The target is a colicin immunity protein/pyocin immunity protein from Streptomycetaceae.

Target sequence: MSAGEMSRAEAVVLVQRITDADYASDDEVDGWLEGLGRALACPSGQVRDLIFWPPEGERSADEVVDQALAHRPVAL

Starting minibinder sequence: SLSEEERIEQAFERTQEKLARYKRFFAEFYGEEKGERAHAVILSSGRLQEKIRRLAERLVREGKPVTLRDLNQLFRDALAEQ

Modelled complex:
């Protein structure tokens, strides 16, 4: 990842915060989901669904990020 | 410093606050009416309130915050009780 974009590690941290319900408002978590959507080239609604409704049940923030990346088109 | 009982009560109250914030995500998936009704059941059901208290005890014992999975399960349990 280039310096101008959210890194994979940063995305994993943010997914973990959402999973831990560590947000103070709807606006805050909406902003995080939108940022994740841009960084992972995955619609924010799809990122949300991977976090809240995992098809395989329980999984780590790393696995959520990997799944989101697997569904995105090649950037550029 | 806070006693264990006081920490459990704080965890219980924080979990109630997060349930209220989580409701919109549940409602986005299941619909507004089911989201509102499930949350109302959580607030009024002695059984679900006891589950929340047991969860708060576990979180204090483990030193962990409540998670989205915990909140989601409570909403799903409430929906199933209808």
């Amino acid at each position: 990842m280039s310096a101008g974009e959210m890194s994979r590690a940063e995305a994993v941290v943010l997914v973990q915060r959402i999973t831990d319900a560590d947000y103070a408002s709807d606006d805050e978590v909406d902003g995080w989901l939108e940022g994740l959507g841009r960084a992972l080239a995955c619609p924010s609604g799809q990122v949300r669904d991977l976090i809240f409704w995992p098809p395989e049940g329980e999984r780590s923030a790393d696995e959520v990020v990997d799944q989101a990346l697997a569904h995105r088109p090649v950037a550029l | 410093s806070l006693s264990e009982e006081e920490r459990i009560e704080q965890a219980f109250e924080r979990t109630q606050e997060k349930l209220a914030r989580y409701k919109r995500f549940f409602a986005e998936f299941y619909g507004e009416e089911k989201g509102e009704r499930a949350h109302a059941v959580i607030l009024s059901s002695g059984r679900l309130q006891e589950k929340i208290r047991r969860l708060a005890e576990r979180l204090v014992r483990e030193g962990k915050p409540v998670t989205l999975r915990d909140l989601n399960q409570l909403f799903r349990d409430a929906l199933a009780e209808q």

All structures and binding outcomes here are computed predictions, not measurements.

Q: The first candidate carries V66T in a binder loop. The starting design has no reliable placement on the target, so Val66 has no contacts to report. How would you characterise the predicted effect on binding?

A: Very favourable: predicted binding improves greatly. Thr66 only grazes target Asp20, too little to explain the gain. This candidate becomes the incumbent, the best design so far and the base for further mutations.

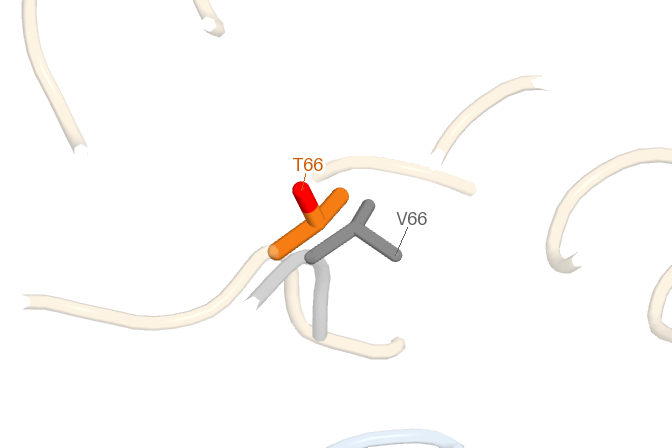
V66T, with the old side chain gray and the new one orange; target residues, blue in close-ups, are too distant to appear here. In every panel, a dashed line is a polar contact in that particular model; the text goes by what most predictions agree on, which may be fewer bonds.

Q: Glu28, in binder helix 1, forms a salt bridge with target Arg48. Is predicted binding impaired by E28W?

A: Yes, severely, and the incumbent stays. The candidate cannot be placed with confidence. Tryptophan removes the charge that paired with Arg48, and its bulk may also be hard to accommodate.

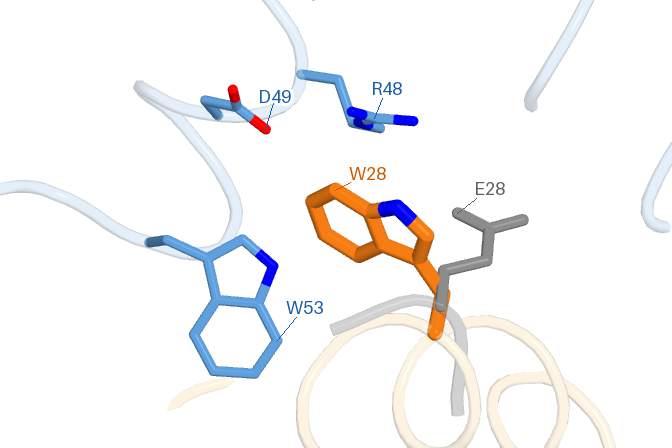
E28W laid onto the earlier design's pose, with target Arg48, Asp49 and Trp53.

Q: Asn72, in binder helix 4, rests against target Trp53. Is predicted binding up, down or flat after N72T?

A: Far down, so Asn72 stays. Thr72 still touches Trp53, while binder Arg21 loses contact with target Tyr23. A beta-branched side chain may suit this spot poorly, but the local contacts do not explain so large a fall.

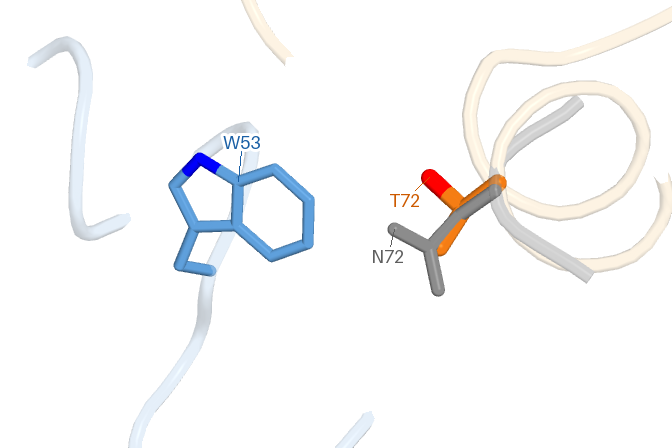
N72T beside target Trp53.

Q: Tyr22, in binder helix 1, lies against target Phe52, while Arg54, in binder helix 3, has no lasting target contact. Judge the candidate with Y22F and R54E: does predicted binding drop?

A: Yes, it drops, and the pair is set aside. Phe22 still meets Phe52, Glu54 finds no steady partner, and binder Arg21 no longer leans on target Ala24. This candidate alone cannot show which mutation is responsible.

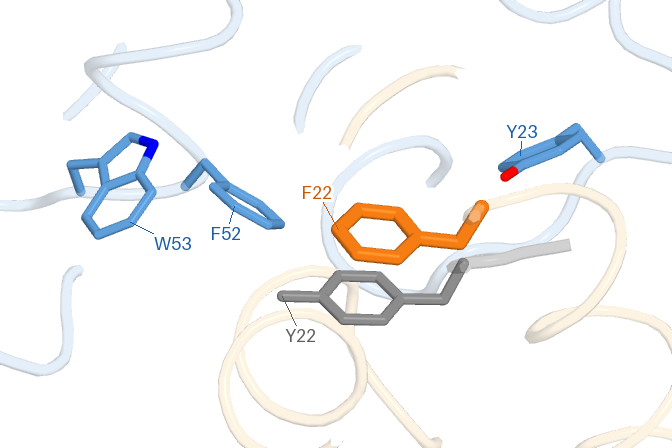
Y22F with target Tyr23, Phe52 and Trp53.

Q: Y22F alone removes the hydroxyl from the binder ring that touches target Phe52. Would this candidate be expected to bind more weakly than the incumbent, or more strongly?

A: Much more strongly, by prediction, and Y22F is carried forward. Phe22 contacts both Phe52 and Trp53 of the target, and a wholly nonpolar ring probably fits that aromatic patch better. Binder Arg21 again stops leaning on target Ala24, so that loss is tolerable. The comparison also points to R54E as the previous candidate's liability.

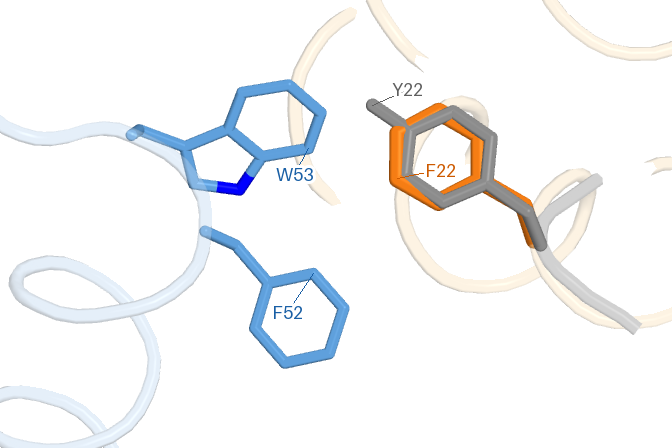
Y22F with target Phe52 and Trp53.

Q: Phe25, in binder helix 1, nestles against target Val29, Arg48 and Phe52. How would you characterise the predicted effect of F25R?

A: Very unfavourable: predicted binding suffers badly, and Phe25 stays. Arg25 still touches Phe52, forms salt bridges with target Asp26 and Asp30, and hydrogen-bonds to the Asp26 backbone. However, it leaves Val29 and Arg48, and binder Glu28 loses its bridge to Arg48. The new polar contacts apparently cannot repay those losses.

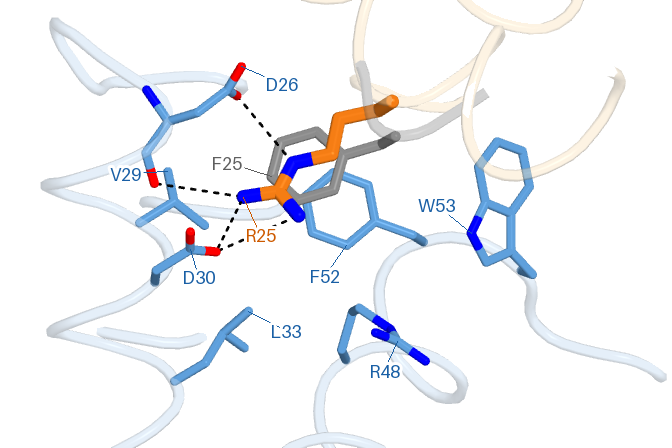
F25R among target Asp26, Val29, Asp30, Arg48 and Phe52.

Q: Phe29, in binder helix 1, sits against target Trp53. Is predicted binding impaired by F29T?

A: Yes, heavily, so the incumbent stands. Thr29 touches Trp53 and hydrogen-bonds to it. Binder Arg21 settles back against target Ala24, while binder Phe26 parts from Trp53. Threonine may be too short to cover the broad indole ring.

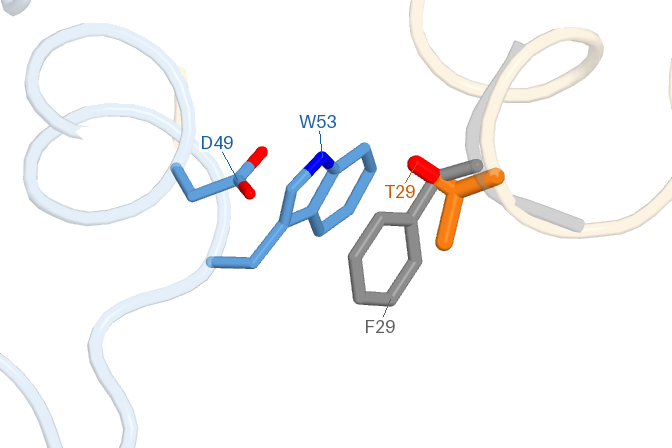
F29T with target Asp49 and Trp53.

Q: Arg69, in binder helix 4, lies along target Glu58 and forms a salt bridge with it. Is predicted binding up, down or flat after R69Y?

A: Sharply down, and Arg69 is retained. Tyr69 has no consistent target contact, the binder shifts position, and its Arg24 no longer rests on target Asp26. The charge pair with Glu58 probably helps hold the binder's orientation.

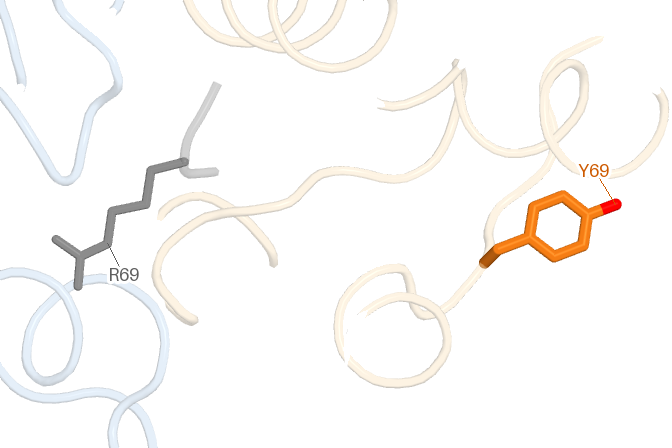
R69Y with the old binder laid onto the new pose and no target residue near enough to draw.

Q: Leu71, in binder helix 4, only brushes target Ala21. Judge the L71K candidate: does predicted binding drop?

A: Yes, it drops, and Leu71 stays. Lys71 hydrogen-bonds to the backbone of target Thr19. Binder Lys18 gains a salt bridge with target Asp22, and binder Arg21 touches target Ala21 and hydrogen-bonds to its backbone. Yet binder Phe26, Pro65 and Leu68 lose contact with target Trp53, Asp20 and Ile18, respectively. Lost packing seems to outweigh the added polar bonds.

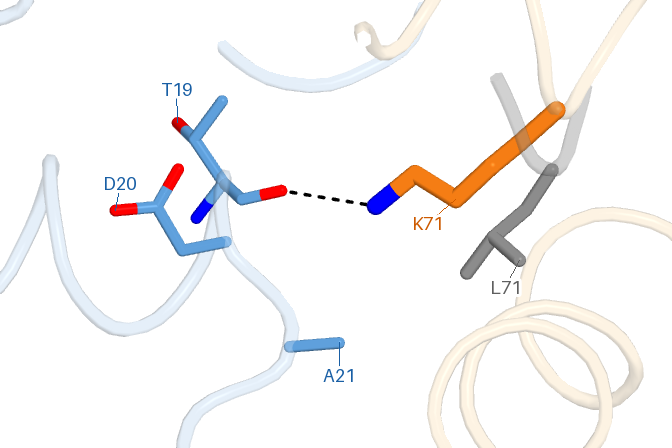
L71K with target Thr19, Asp20 and Ala21.

Q: In binder helix 1, Glu28 pairs with target Arg48 and Tyr30 touches target Trp53. Would a candidate with E28K and Y30Q be expected to bind more weakly than the incumbent, or more strongly?

A: Much more weakly, by prediction, and neither mutation is kept. No dependable binding arrangement emerges. Lys28 may repel Arg48, and Gln30 offers Trp53 no ring, but their shares cannot be separated.

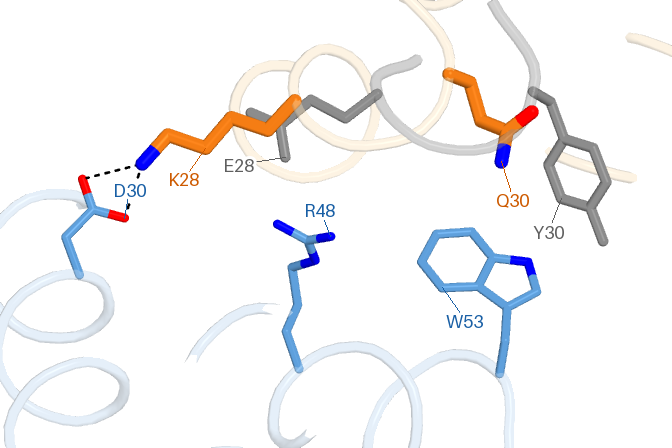
E28K and Y30Q with target Asp30, Arg48 and Trp53.

Q: Leu68, in binder helix 4, fits against target Ile18, Thr19 and Phe52, and its backbone hydrogen-bonds to that of Thr19. How would you characterise the predicted effect of L68A?

A: Very unfavourable: predicted binding suffers greatly, so Leu68 stays. The binder's placement becomes uncertain. Alanine could make the same backbone bond, which suggests that leucine's nonpolar bulk is what matters.

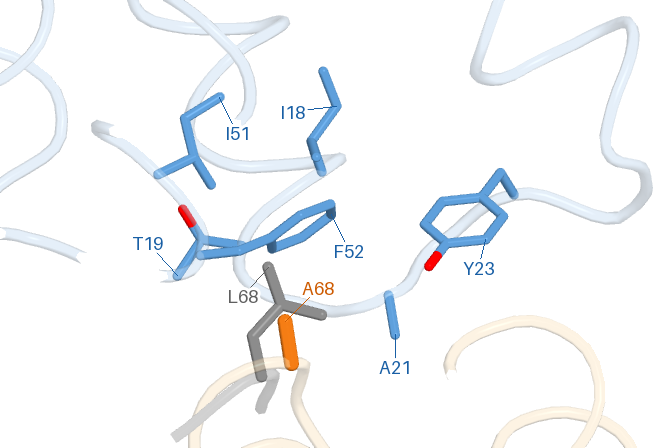
L68A among target Ile18, Thr19, Ile51 and Phe52.

Q: Binder Phe29 contacts target Trp53, whereas Asp70, in binder helix 4, has no regular target partner. Is predicted binding impaired by F29R together with D70H?

A: Not at all; it is enhanced, and this candidate becomes the incumbent. Arg29 lies against Trp53, while His70 makes no steady target contact. Binder Arg21 and Thr67 gain packing with target Ala24 and Asp20, respectively, although binder Phe26 leaves Trp53. Arginine's long chain and flat guanidinium group may cover the indole as threonine could not, but neither mutation can be credited alone.

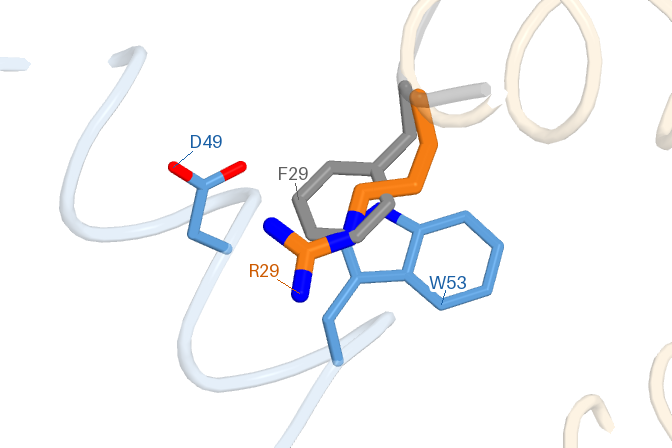
F29R with target Asp49 and Trp53.

Q: Lys18, in binder helix 1, hydrogen-bonds to the backbone of target Asp20 and touches target Ala21. Is predicted binding up, down or flat after K18L?

A: Far down, and Lys18 stays. Leu18 still touches Ala21 but cannot make the hydrogen bond. Binder Arg14 gains a bond to the Ala21 backbone, while binder Arg21 comes away from target Tyr23. This acidic target loop probably prefers a positively charged hydrogen-bond donor.

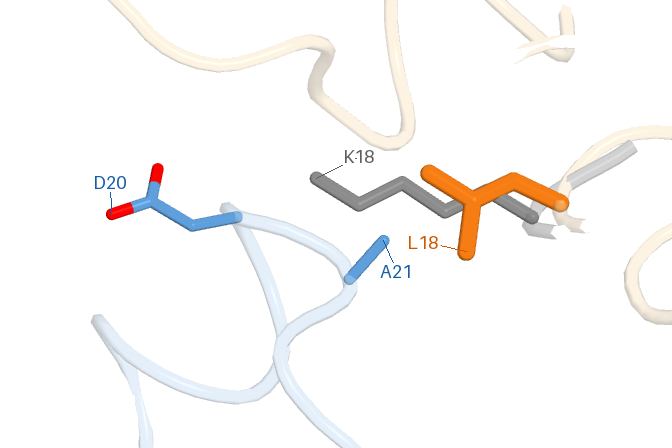
K18L with target Asp20 and Ala21.

Q: In binder helix 1, Arg24 forms salt bridges with target Asp26 and Asp30, and Phe25 contacts target Val29, Arg48 and Phe52. Judge the candidate with R24N and F25E: does predicted binding drop?

A: Yes, it drops, leaving the incumbent in place. Asn24 hydrogen-bonds to Asp26, and Glu25 pairs with Arg48 and touches Phe52. Binder Arg21 moves its hydrogen bond from the backbone of target Ala24 to that of Tyr23. The cost may lie in losing Arg24's salt bridges, the Val29 contact, or both.

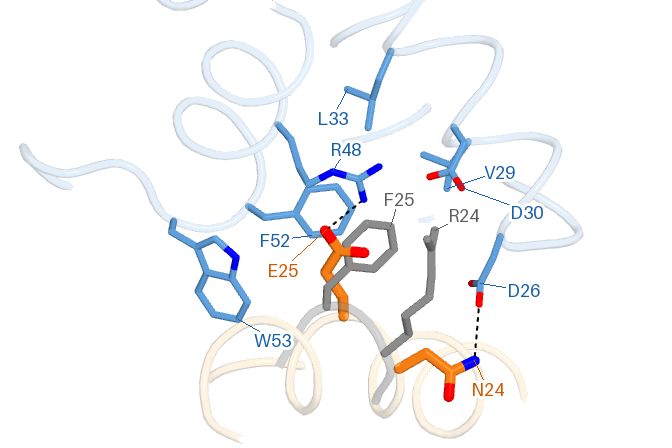
R24N and F25E among target Asp26, Val29, Asp30, Arg48 and Phe52.

Q: Neither Arg54 in binder helix 3 nor Gln73 in binder helix 4 contacts the target consistently. Would a candidate with R54E and Q73E be expected to bind more weakly than the incumbent, or more strongly?

A: Far more weakly, as modelled, and both mutations are discarded. The candidate has no trustworthy placement, and direct contacts do not explain why. Added negative charge may be unwelcome near this acidic target, which would fit the earlier result with R54E.

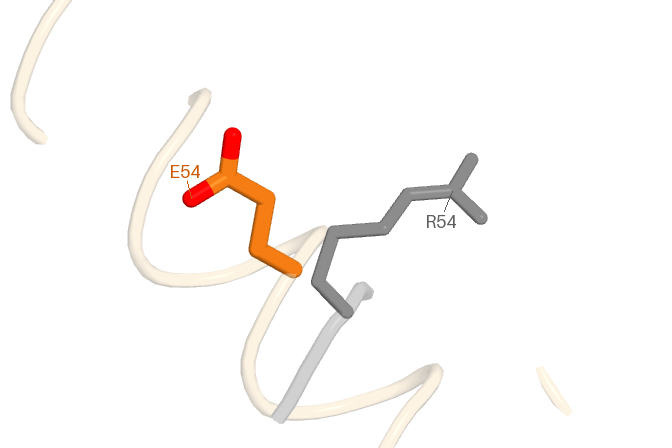
R54E, with no target residue near enough to draw.

Q: Pro65, in a binder loop, rests against target Asp20. How would you characterise the predicted effect of P65V?

A: Very unfavourable: predicted binding suffers badly, and Pro65 stays. The candidate cannot be positioned reliably. Proline's rigid ring may shape the loop so that it and nearby binder Leu68 meet the target.

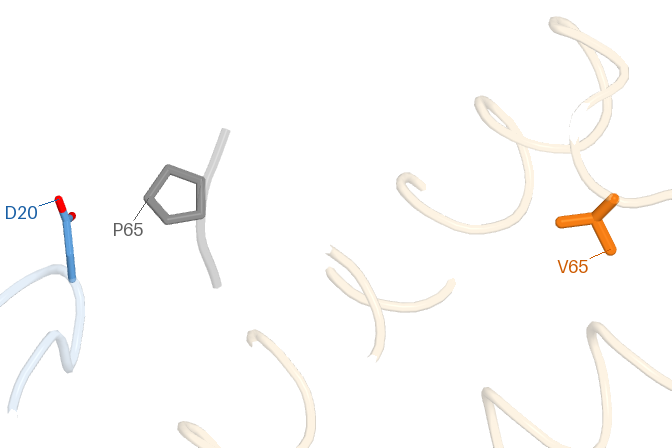
P65V laid onto the earlier design's pose, with target Asp20.

The best design overall carries V66T, Y22F, F29R and D70H. It has a confidently modelled interface and is predicted to bind far better than the start.

Final sequence: SLSEEERIEQAFERTQEKLARFKRFFAERYGEEKGERAHAVILSSGRLQEKIRRLAERLVREGKPTTLRHLNQLFRDALAEQ

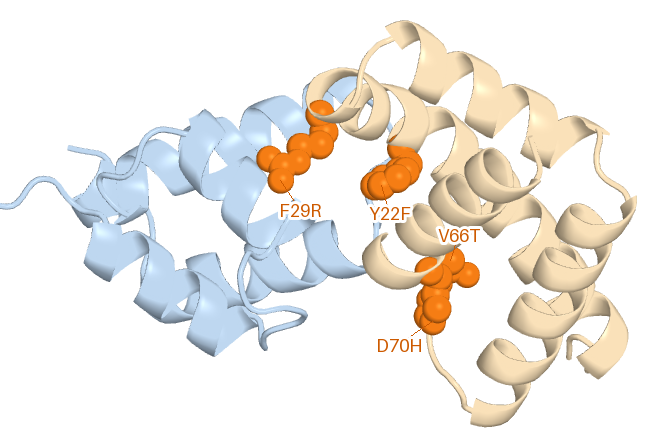
The whole final complex, with the target pale blue, the binder pale orange and side chains that differ from the start as orange spheres.

The predictions favour a binder that covers the target's nonpolar patch around Phe52 and Trp53 using helices 1 and 4. That calls for phenylalanine at binder positions 22 and 25, and a bulky aliphatic residue such as Leu68 reaching target Ile18, Thr19, Ile51 and Phe52. Target Trp53 appears to suit broad side chains, such as binder Tyr30 and arginine or phenylalanine at 29, with asparagine preferred over threonine at 72.

Around this patch, the predictions favour complementary charges: binder Arg14 with target Asp22, binder Arg24 with target Asp26 and Asp30, binder Arg69 with target Glu58, and binder Glu28 with target Arg48. Binder Lys18, Arg21, Pro65 and Thr67 hold the target stretch from Asp20 to Ala24, and threonine is preferred over valine at binder position 66. The predictions argue against shrinking the nonpolar anchors, trading their packing for polar bonds, breaking the flanking salt bridges or replacing the loop proline, and they suggest caution with added negative charge even away from the interface.